Interviewer: The target is glutaredoxin-3 from Pseudomonadota: MAIVEMYKRKKGFCPYCDRAERLLRDNGCDSIRYIYVDEDPDNLEEMLSRSSQRSVPQVFINGQHVGGADALSTAAASGELGRLLSSD

The starting nanobody, numbered sequentially, is: QVQLVESGGGMVQPGGSLRLSCAASGFTLSDYSMSWVRRAPGKGPEWVSTILRRSGRISYADSVKGRFTISRDNAKNTLYLQMNSLKPEDTALYYCATVDYQSRGGFAHWGQGTQVTVSS

A model of the two together, with the target as the first chain:
Amino acid sequence: MAIVEMYKRKKGFCPYCDRAERLLRDNGCDSIRYIYVDEDPDNLEEMLSRSSQRSVPQVFINGQHVGGADALSTAAASGELGRLLSSD
Amino acid sequence: QVQLVESGGGMVQPGGSLRLSCAASGFTLSDYSMSWVRRAPGKGPEWVSTILRRSGRISYADSVKGRFTISRDNAKNTLYLQMNSLKPEDTALYYCATVDYQSRGGFAHWGQGTQVTVSS
Repeated sequence: MAIVEMYKRKKGFCPYCDRAERLLRDNGCDSIRYIYVDEDPDNLEEMLSRSSQRSVPQVFINGQHVGGADALSTAAASGELGRLLSSD
Repeated sequence: QVQLVESGGGMVQPGGSLRLSCAASGFTLSDYSMSWVRRAPGKGPEWVSTILRRSGRISYADSVKGRFTISRDNAKNTLYLQMNSLKPEDTALYYCATVDYQSRGGFAHWGQGTQVTVSS
């Protein structure tokens, strides 16, 4: 079972976050560990250091940075997302 | 002037240990979240570890968890990376950097790096 982490905002409108969540669920993810960048400024700095990206969402699978919604969509289309989610 | 200087690299056999140091001058290291980042030959930068400035919360890349330990000594204005159980895939140029939301790529200041080579 893959460990899935997602940086997002807890409050407000984030359609990229919603799309990323749907892509993960549709490709076999049954749980996501959320890290909320608007609740703790340390979480934003952590996301920044791990991903080099200033924007949410950012998704990690088994510690590997996959990216945001567009990167997840590309990974889903190629079958890579299903492969990552089925690995340990 | 602001400066970060890494040291402690070298050649080591698989399973060996090294401790890297990152001496900061011109600023107080504890005012910043600090990261170790490495660059293997022919590869882009790979994040290794971060220590967050206020909480002191520490995070590691999965590839180094359980083997590497980040720490800092505020009195010496120095960041450390203790590397145990080293593997050939840990071979890289290791940098320390200040985490900065305003900077492109997320890091404002970098040292010149210290080379770690793990080979039999």

Designer: All structures and outcomes here are computed predictions, untested by experiment.

Interviewer: Would changing the binder's serine 55 to histidine, valine 99 to serine and glycine 106 to tyrosine mature affinity?

Designer: No, predicted affinity erodes. Originally, Ser55 hydrogen-bonds to target Asp42, and Val99 rests against target Glu45 and Ser49. The variant cannot be placed reliably, so losing those contacts is only a possible cause.

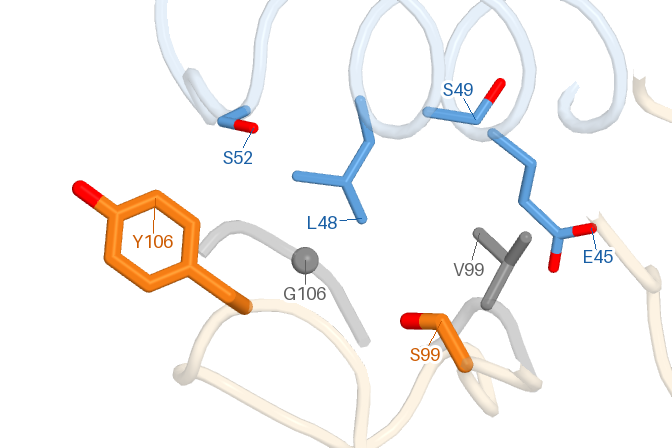
Valine 99 to serine and glycine 106 to tyrosine, overlaid on the earlier pose near target Leu48 and Ser49, with old side chains gray, new ones orange and target residues blue. Here and below, any dashes link polar atoms that lie close in one sampled model; the text goes by what most predictions agree on, which may be fewer bonds.

Interviewer: True or false: leucine 52 to phenylalanine would favor binding.

Designer: False; predicted binding is about the same. The ring keeps leucine's contacts with target Asp42 and Glu45 and adds Glu46, while binder Thr50 stops packing against target Ser49. Despite new hydrogen bonds elsewhere, the starting sequence remains the working design.

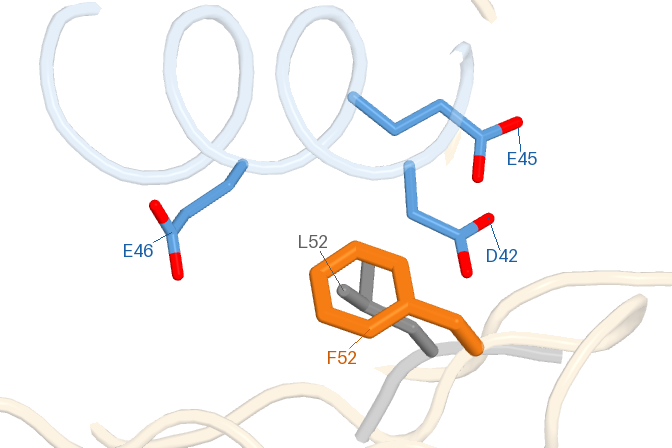
Leucine 52 to phenylalanine beside target Asp42, Glu45 and Glu46.

Interviewer: Say what serine 33 to arginine, arginine 53 to tyrosine and glycine 105 to aspartate do to the interaction.

Designer: They greatly loosen the modelled interaction. Ser33 in CDR1 hydrogen-bonds to target Glu45, and Arg53 in CDR2 forms a salt bridge with it. No dependable structure emerges, but a long arginine at 33 may crowd that spot.

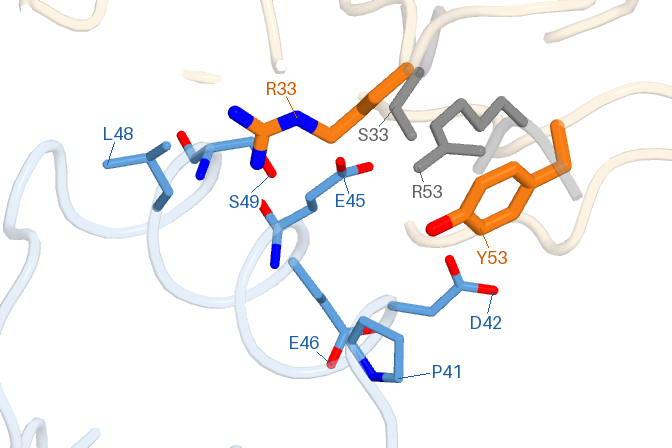
Serine 33 to arginine and arginine 53 to tyrosine, overlaid on the earlier pose around target Glu45.

Interviewer: In the model, do arginine 57 to leucine, serine 59 to aspartate and aspartate 100 to glutamate tighten or loosen the complex?

Designer: They loosen the modelled complex sharply, leaving its geometry uncertain. Leucine cannot reproduce Arg57's salt bridges to target Asp40 and Glu46, and Asp59 could repel that same glutamate.

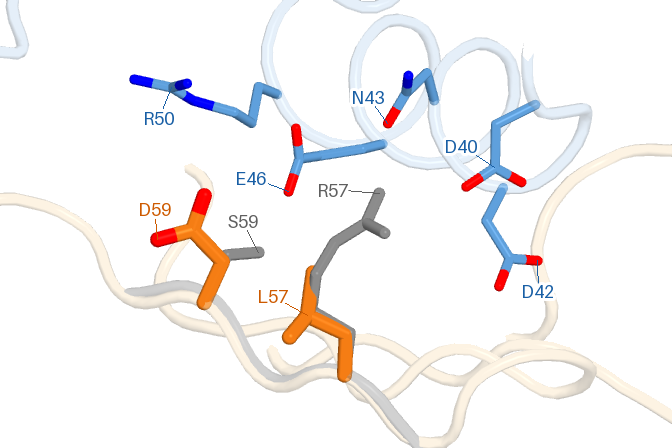
Arginine 57 to leucine and serine 59 to aspartate, overlaid on the earlier pose near target Asp40 and Glu46.

Interviewer: With leucine 52 to phenylalanine, serine 59 to threonine and tyrosine 101 to isoleucine, does the binder hold on as well?

Designer: No, it is predicted to hold less well. Tyr101 in CDR3 lies against target Leu44, Leu48 and Arg54. Isoleucine may cover less of that surface, though the variant's placement is unclear.

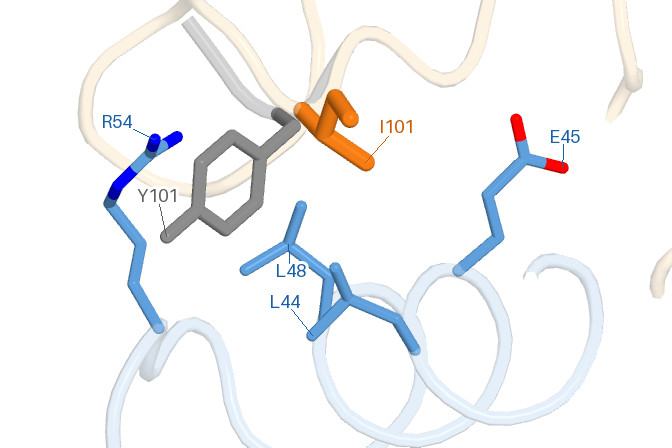
Tyrosine 101 to isoleucine near target Leu44, Leu48 and Arg54.

Interviewer: Would valine 99 to threonine be an affinity-maturing replacement?

Designer: No, predicted affinity stays flat. Packing against target Glu45 and Ser49 gives way to a hydrogen bond with Ser49's backbone. The binder shifts, and its Trp47 and Thr50 lose contact with that serine, perhaps cancelling the gain.

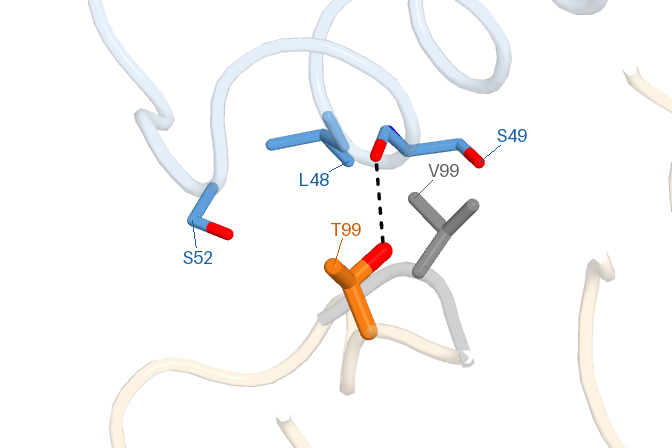
Valine 99 to threonine near target Ser49, with the old binder overlaid on the new pose.

Interviewer: True or false: serine 33 to arginine, serine 55 to arginine and glycine 105 to asparagine would favor binding.

Designer: False; they are expected to disfavor it strongly. The two serines hydrogen-bond to target Glu45 and Asp42. Arginines suit those charges but may be too large, although there is no trustworthy pose to confirm it.

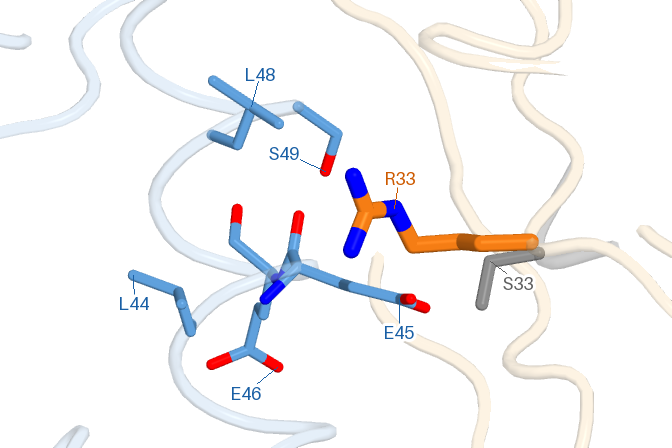
Serine 33 to arginine, overlaid on the earlier pose near target Glu45 and Ser49.

Interviewer: Say what serine 35 to aspartate, tyrosine 101 to arginine and glycine 105 to lysine do to the interaction.

Designer: They loosen the predicted interaction severely, with no clear arrangement. Positive charge replaces the aromatic ring beside target Leu44, Leu48 and Arg54, plausibly a poor match, but the other two new charges may contribute.

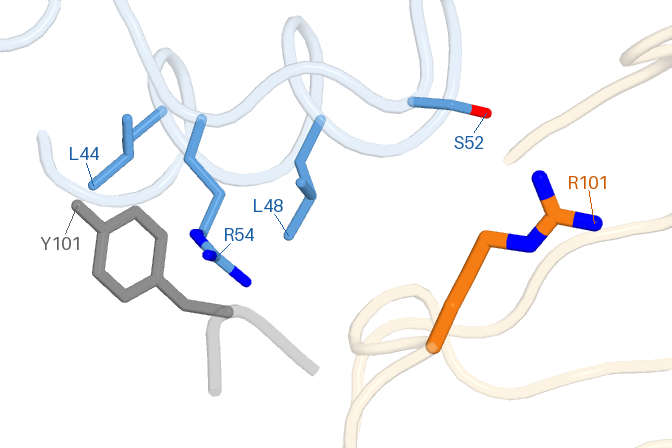
Tyrosine 101 to arginine, overlaid on the earlier pose near target Leu44, Leu48 and Arg54.

Interviewer: Do glycine 105 to arginine, phenylalanine 107 to leucine and alanine 108 to lysine tighten or loosen the complex?

Designer: Neither; computed binding hardly changes. Position 105 loses its backbone hydrogen bond to target Ser52, 107 leaves target Ser49, and 108 still makes no lasting contact. Those CDR3 interactions seem dispensable.

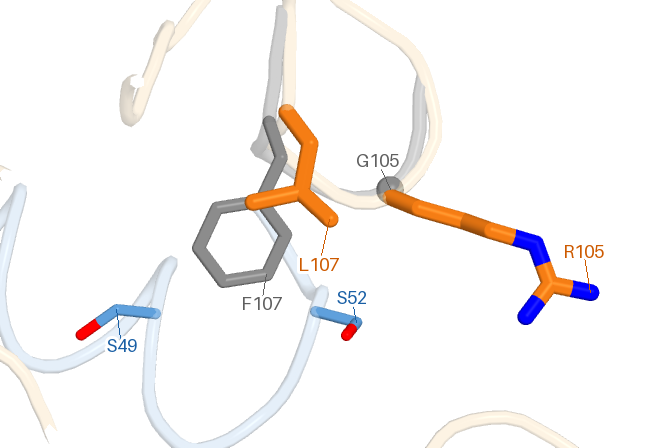
Glycine 105 to arginine and phenylalanine 107 to leucine near target Ser49 and Ser52.

Interviewer: With leucine 52 to lysine, serine 55 to asparagine and arginine 57 to leucine, does the binder hold on as well?

Designer: No, its predicted hold is far weaker. The original CDR2 residues engage target Asp40, Asp42, Asn43, Glu45 and Glu46. The new contacts are uncertain, but Lys52 apparently cannot make up for what is removed. The working design is still the starting sequence.

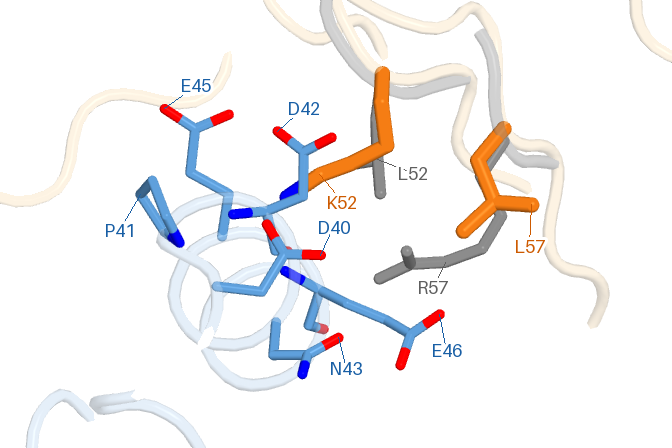
Leucine 52 to lysine and arginine 57 to leucine, overlaid on the earlier pose near target Asp40, Asp42 and Glu46.

Interviewer: Would glycine 106 to histidine mature affinity?

Designer: Yes, it matures predicted affinity and joins the working design. Glycine grazes target Leu48, and histidine only brushes target Ser52 and Arg54. However, the binder shifts: its framework Glu46 meets target Gly63, and its Trp47 forms a backbone hydrogen bond there. Binder Arg57 gains a bond to target Asp42's backbone, while binder Trp47 and Thr50 lose contacts with target Ser49. A similar shift brings no benefit in round six, so these contacts don't fully explain the gain.

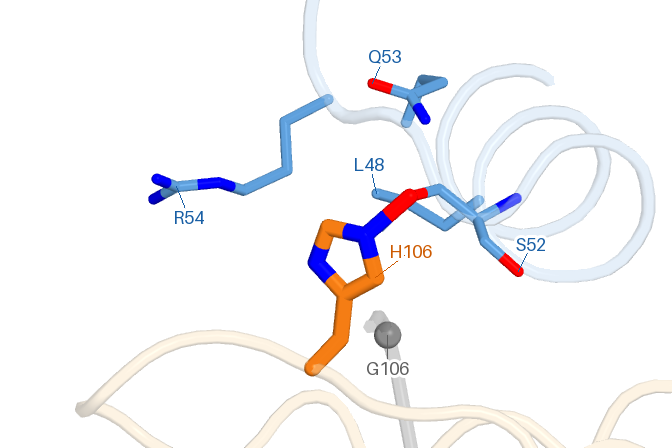
Glycine 106 to histidine near target Leu48, Ser52 and Arg54.

Interviewer: True or false: relative to that design, arginine 53 to glycine, phenylalanine 107 to leucine and alanine 108 to lysine would favor binding.

Designer: True, in the prediction, and all three carry forward. Position 53 trades its salt bridge with target Glu45 for a backbone hydrogen bond. Position 107 has no stable contact before or after, and Lys108 now skims target Ser49, Arg50 and Ser52. The latter two replacements also appear in the neutral ninth round, but in a different background, so Gly53 cannot take sole credit.

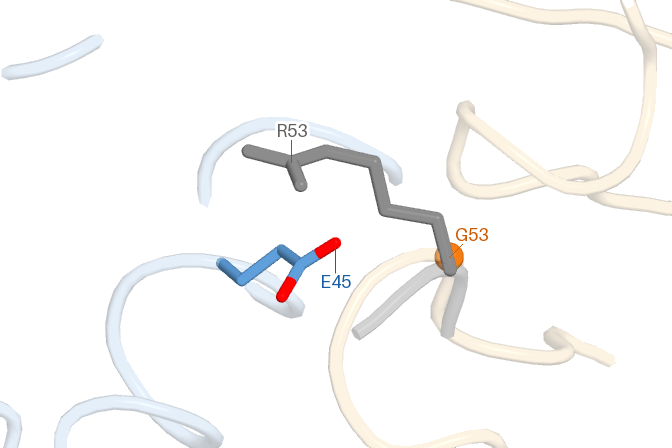
Arginine 53 to glycine beside target Glu45.

Interviewer: Say what valine 99 to threonine, glycine 105 to arginine and histidine 106 to glycine do to the interaction.

Designer: They loosen the modelled interaction and are dropped. Position 99 exchanges packing against target Leu48 and Ser52 for a bond to target Ser49's backbone. Arg105 finds no steady partner, and removing His106 probably undoes its benefit.

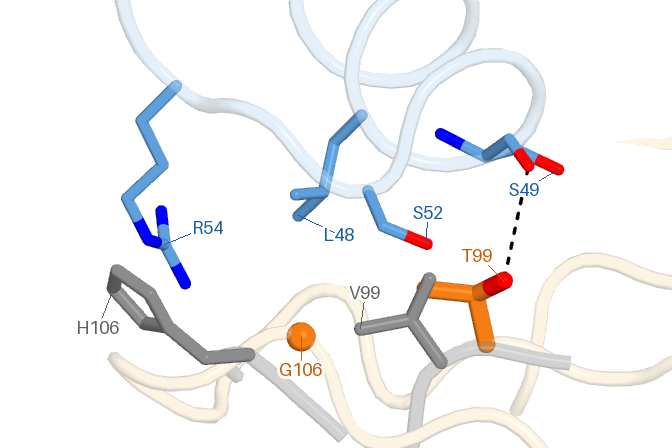
Valine 99 to threonine and histidine 106 to glycine near target Leu48, Ser49, Ser52 and Arg54.

Interviewer: Do serine 33 to glycine, methionine 34 to serine and glutamine 102 to phenylalanine tighten or loosen the complex?

Designer: They tighten the modelled complex and enter the working design. Position 33 gives up its hydrogen bond to target Glu45, while binder Tyr101 gains one and packs there too. Binder Ser35 loses a bond to target Ser49, and binder Lys65 no longer sits near the like-charged target Arg33. Neither 34 nor 102 steadily touches the target. Glycine may make room for the tyrosine, but no replacement is isolated.

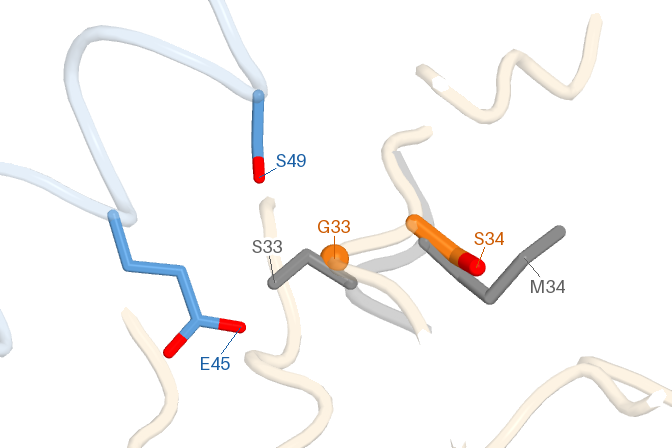
Serine 33 to glycine and methionine 34 to serine, with target Glu45 and Ser49.

Interviewer: With valine 99 to threonine, does this design hold on as well as before?

Designer: No, it is expected to hold less well. Valine now sits against target Ser49 and Ser52, whereas threonine again bonds to Ser49's backbone. The same replacement is neutral in round six, suggesting that valine's packing matters more in this background.

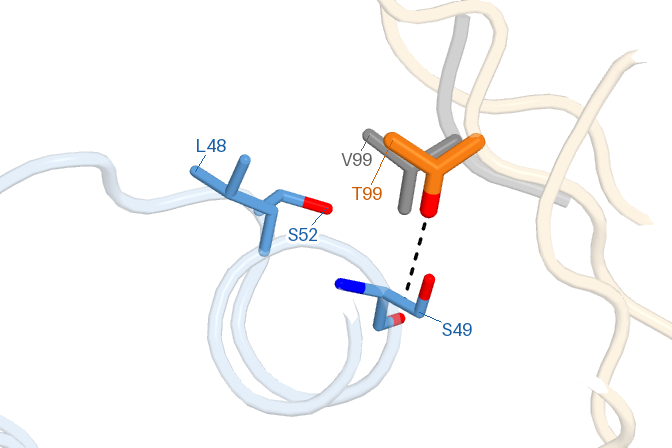
Valine 99 to threonine near target Leu48, Ser49 and Ser52.

Interviewer: Would leucine 52 to tyrosine, arginine 57 to tyrosine and tyrosine 101 to methionine mature affinity?

Designer: No, they erode predicted affinity badly, and no convincing complex emerges. Tyrosine lacks Arg57's charge for target Asp40 and Glu46, and methionine lacks Tyr101's hydroxyl for target Glu45. Either loss could contribute.

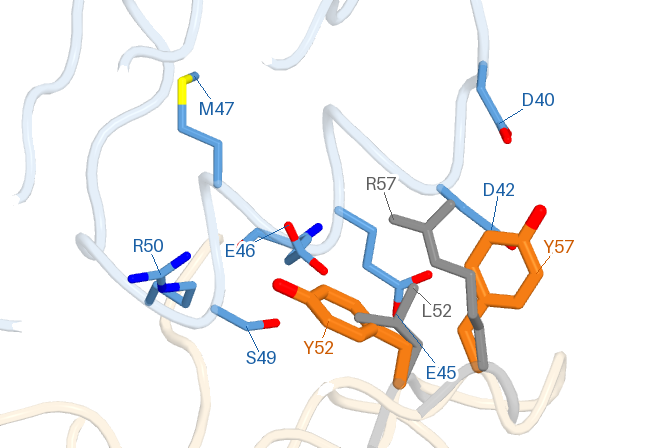
Leucine 52 to tyrosine and arginine 57 to tyrosine, overlaid on the earlier pose near target Asp40, Glu45 and Glu46.

Interviewer: True or false: histidine 106 to glycine alone would favor binding.

Designer: False; it disfavors predicted binding, so histidine stays. His106 now leans on target Arg54, while glycine makes no lasting contact. That suggests the ring itself contributes.

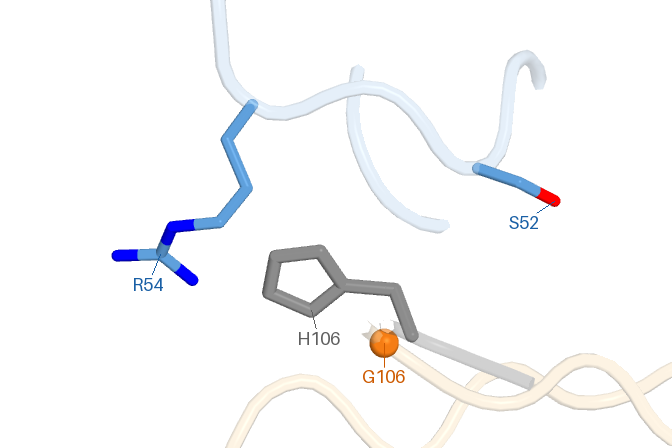
Histidine 106 to glycine near target Ser52 and Arg54.

Interviewer: Say what threonine 50 to serine, serine 55 to threonine and valine 99 to isoleucine do to the interaction.

Designer: They loosen the computed interaction greatly, leaving the pose unresolved. Thr50 only grazes target Ser49 and Arg50, but Ser55 bonds to target Asp42 and Val99 fits against target Ser49 and Ser52. Even one extra carbon at each of those two positions may disturb the fit.

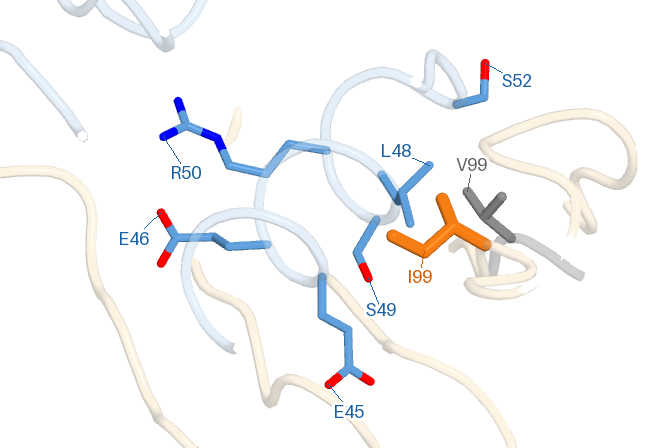
Valine 99 to isoleucine, overlaid on the earlier pose near target Ser49 and Ser52.

Interviewer: Does valine 99 to isoleucine alone tighten or loosen the complex?

Designer: It loosens the modelled complex, though less than the triple replacement. Both side chains touch target Ser49 and Ser52, so the contacts don't explain it; the space may simply suit valine's size.

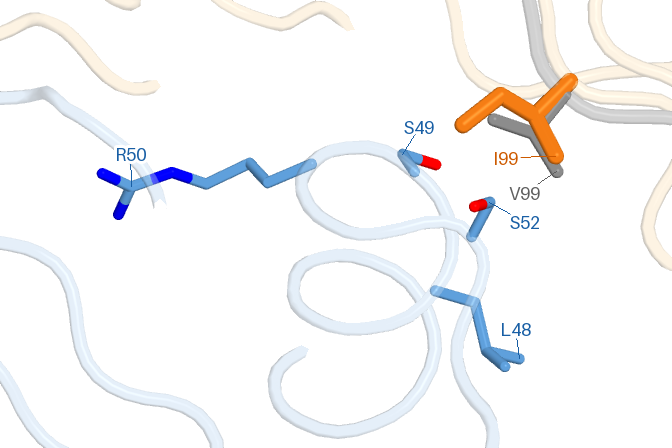
Valine 99 to isoleucine beside target Leu48, Ser49, Arg50 and Ser52.

Interviewer: Which design is best overall?

Designer: The working design from round fourteen, predicted to bind far better than the start. It carries Gly33, Ser34, Gly53, Phe102, His106, Leu107 and Lys108: QVQLVESGGGMVQPGGSLRLSCAASGFTLSDYGSSWVRRAPGKGPEWVSTILGRSGRISYADSVKGRFTISRDNAKNTLYLQMNSLKPEDTALYYCATVDYFSRGHLKHWGQGTQVTVSS

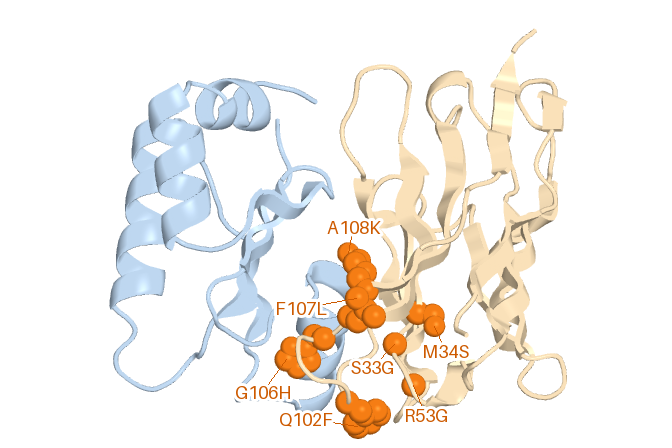
The final complex, with the target pale blue, the binder pale orange and side chains that differ from the start as orange spheres.

Interviewer: What does this target want from a binder?

Designer: The predictions favor a CDR2 matched to the target's acidic patch: positive Arg57 for target Asp40 and Glu46, small hydroxyls at 55 and 59 for target Asp42 and Glu46, and leucine or phenylalanine packing at 52. Glycines at 33 and 53 are compatible with target Glu45.

In CDR3, they favor compact, nonpolar Val99 against target Ser49 and Ser52, Tyr101's ring and hydroxyl for target Leu48 and Glu45, and His106 against target Arg54. The framework adds Trp47 against target Arg50 and Gly63, and Asp62 paired with target Arg33.

They disfavor a larger or more polar residue at 99 in the final design, and glycine at 106. Every variant that removes Arg57 or Tyr101, enlarges Ser55 or puts arginine at 33 also fares worse, though always alongside other replacements. Even on this acidic surface, positive charge appears useful only where it fits.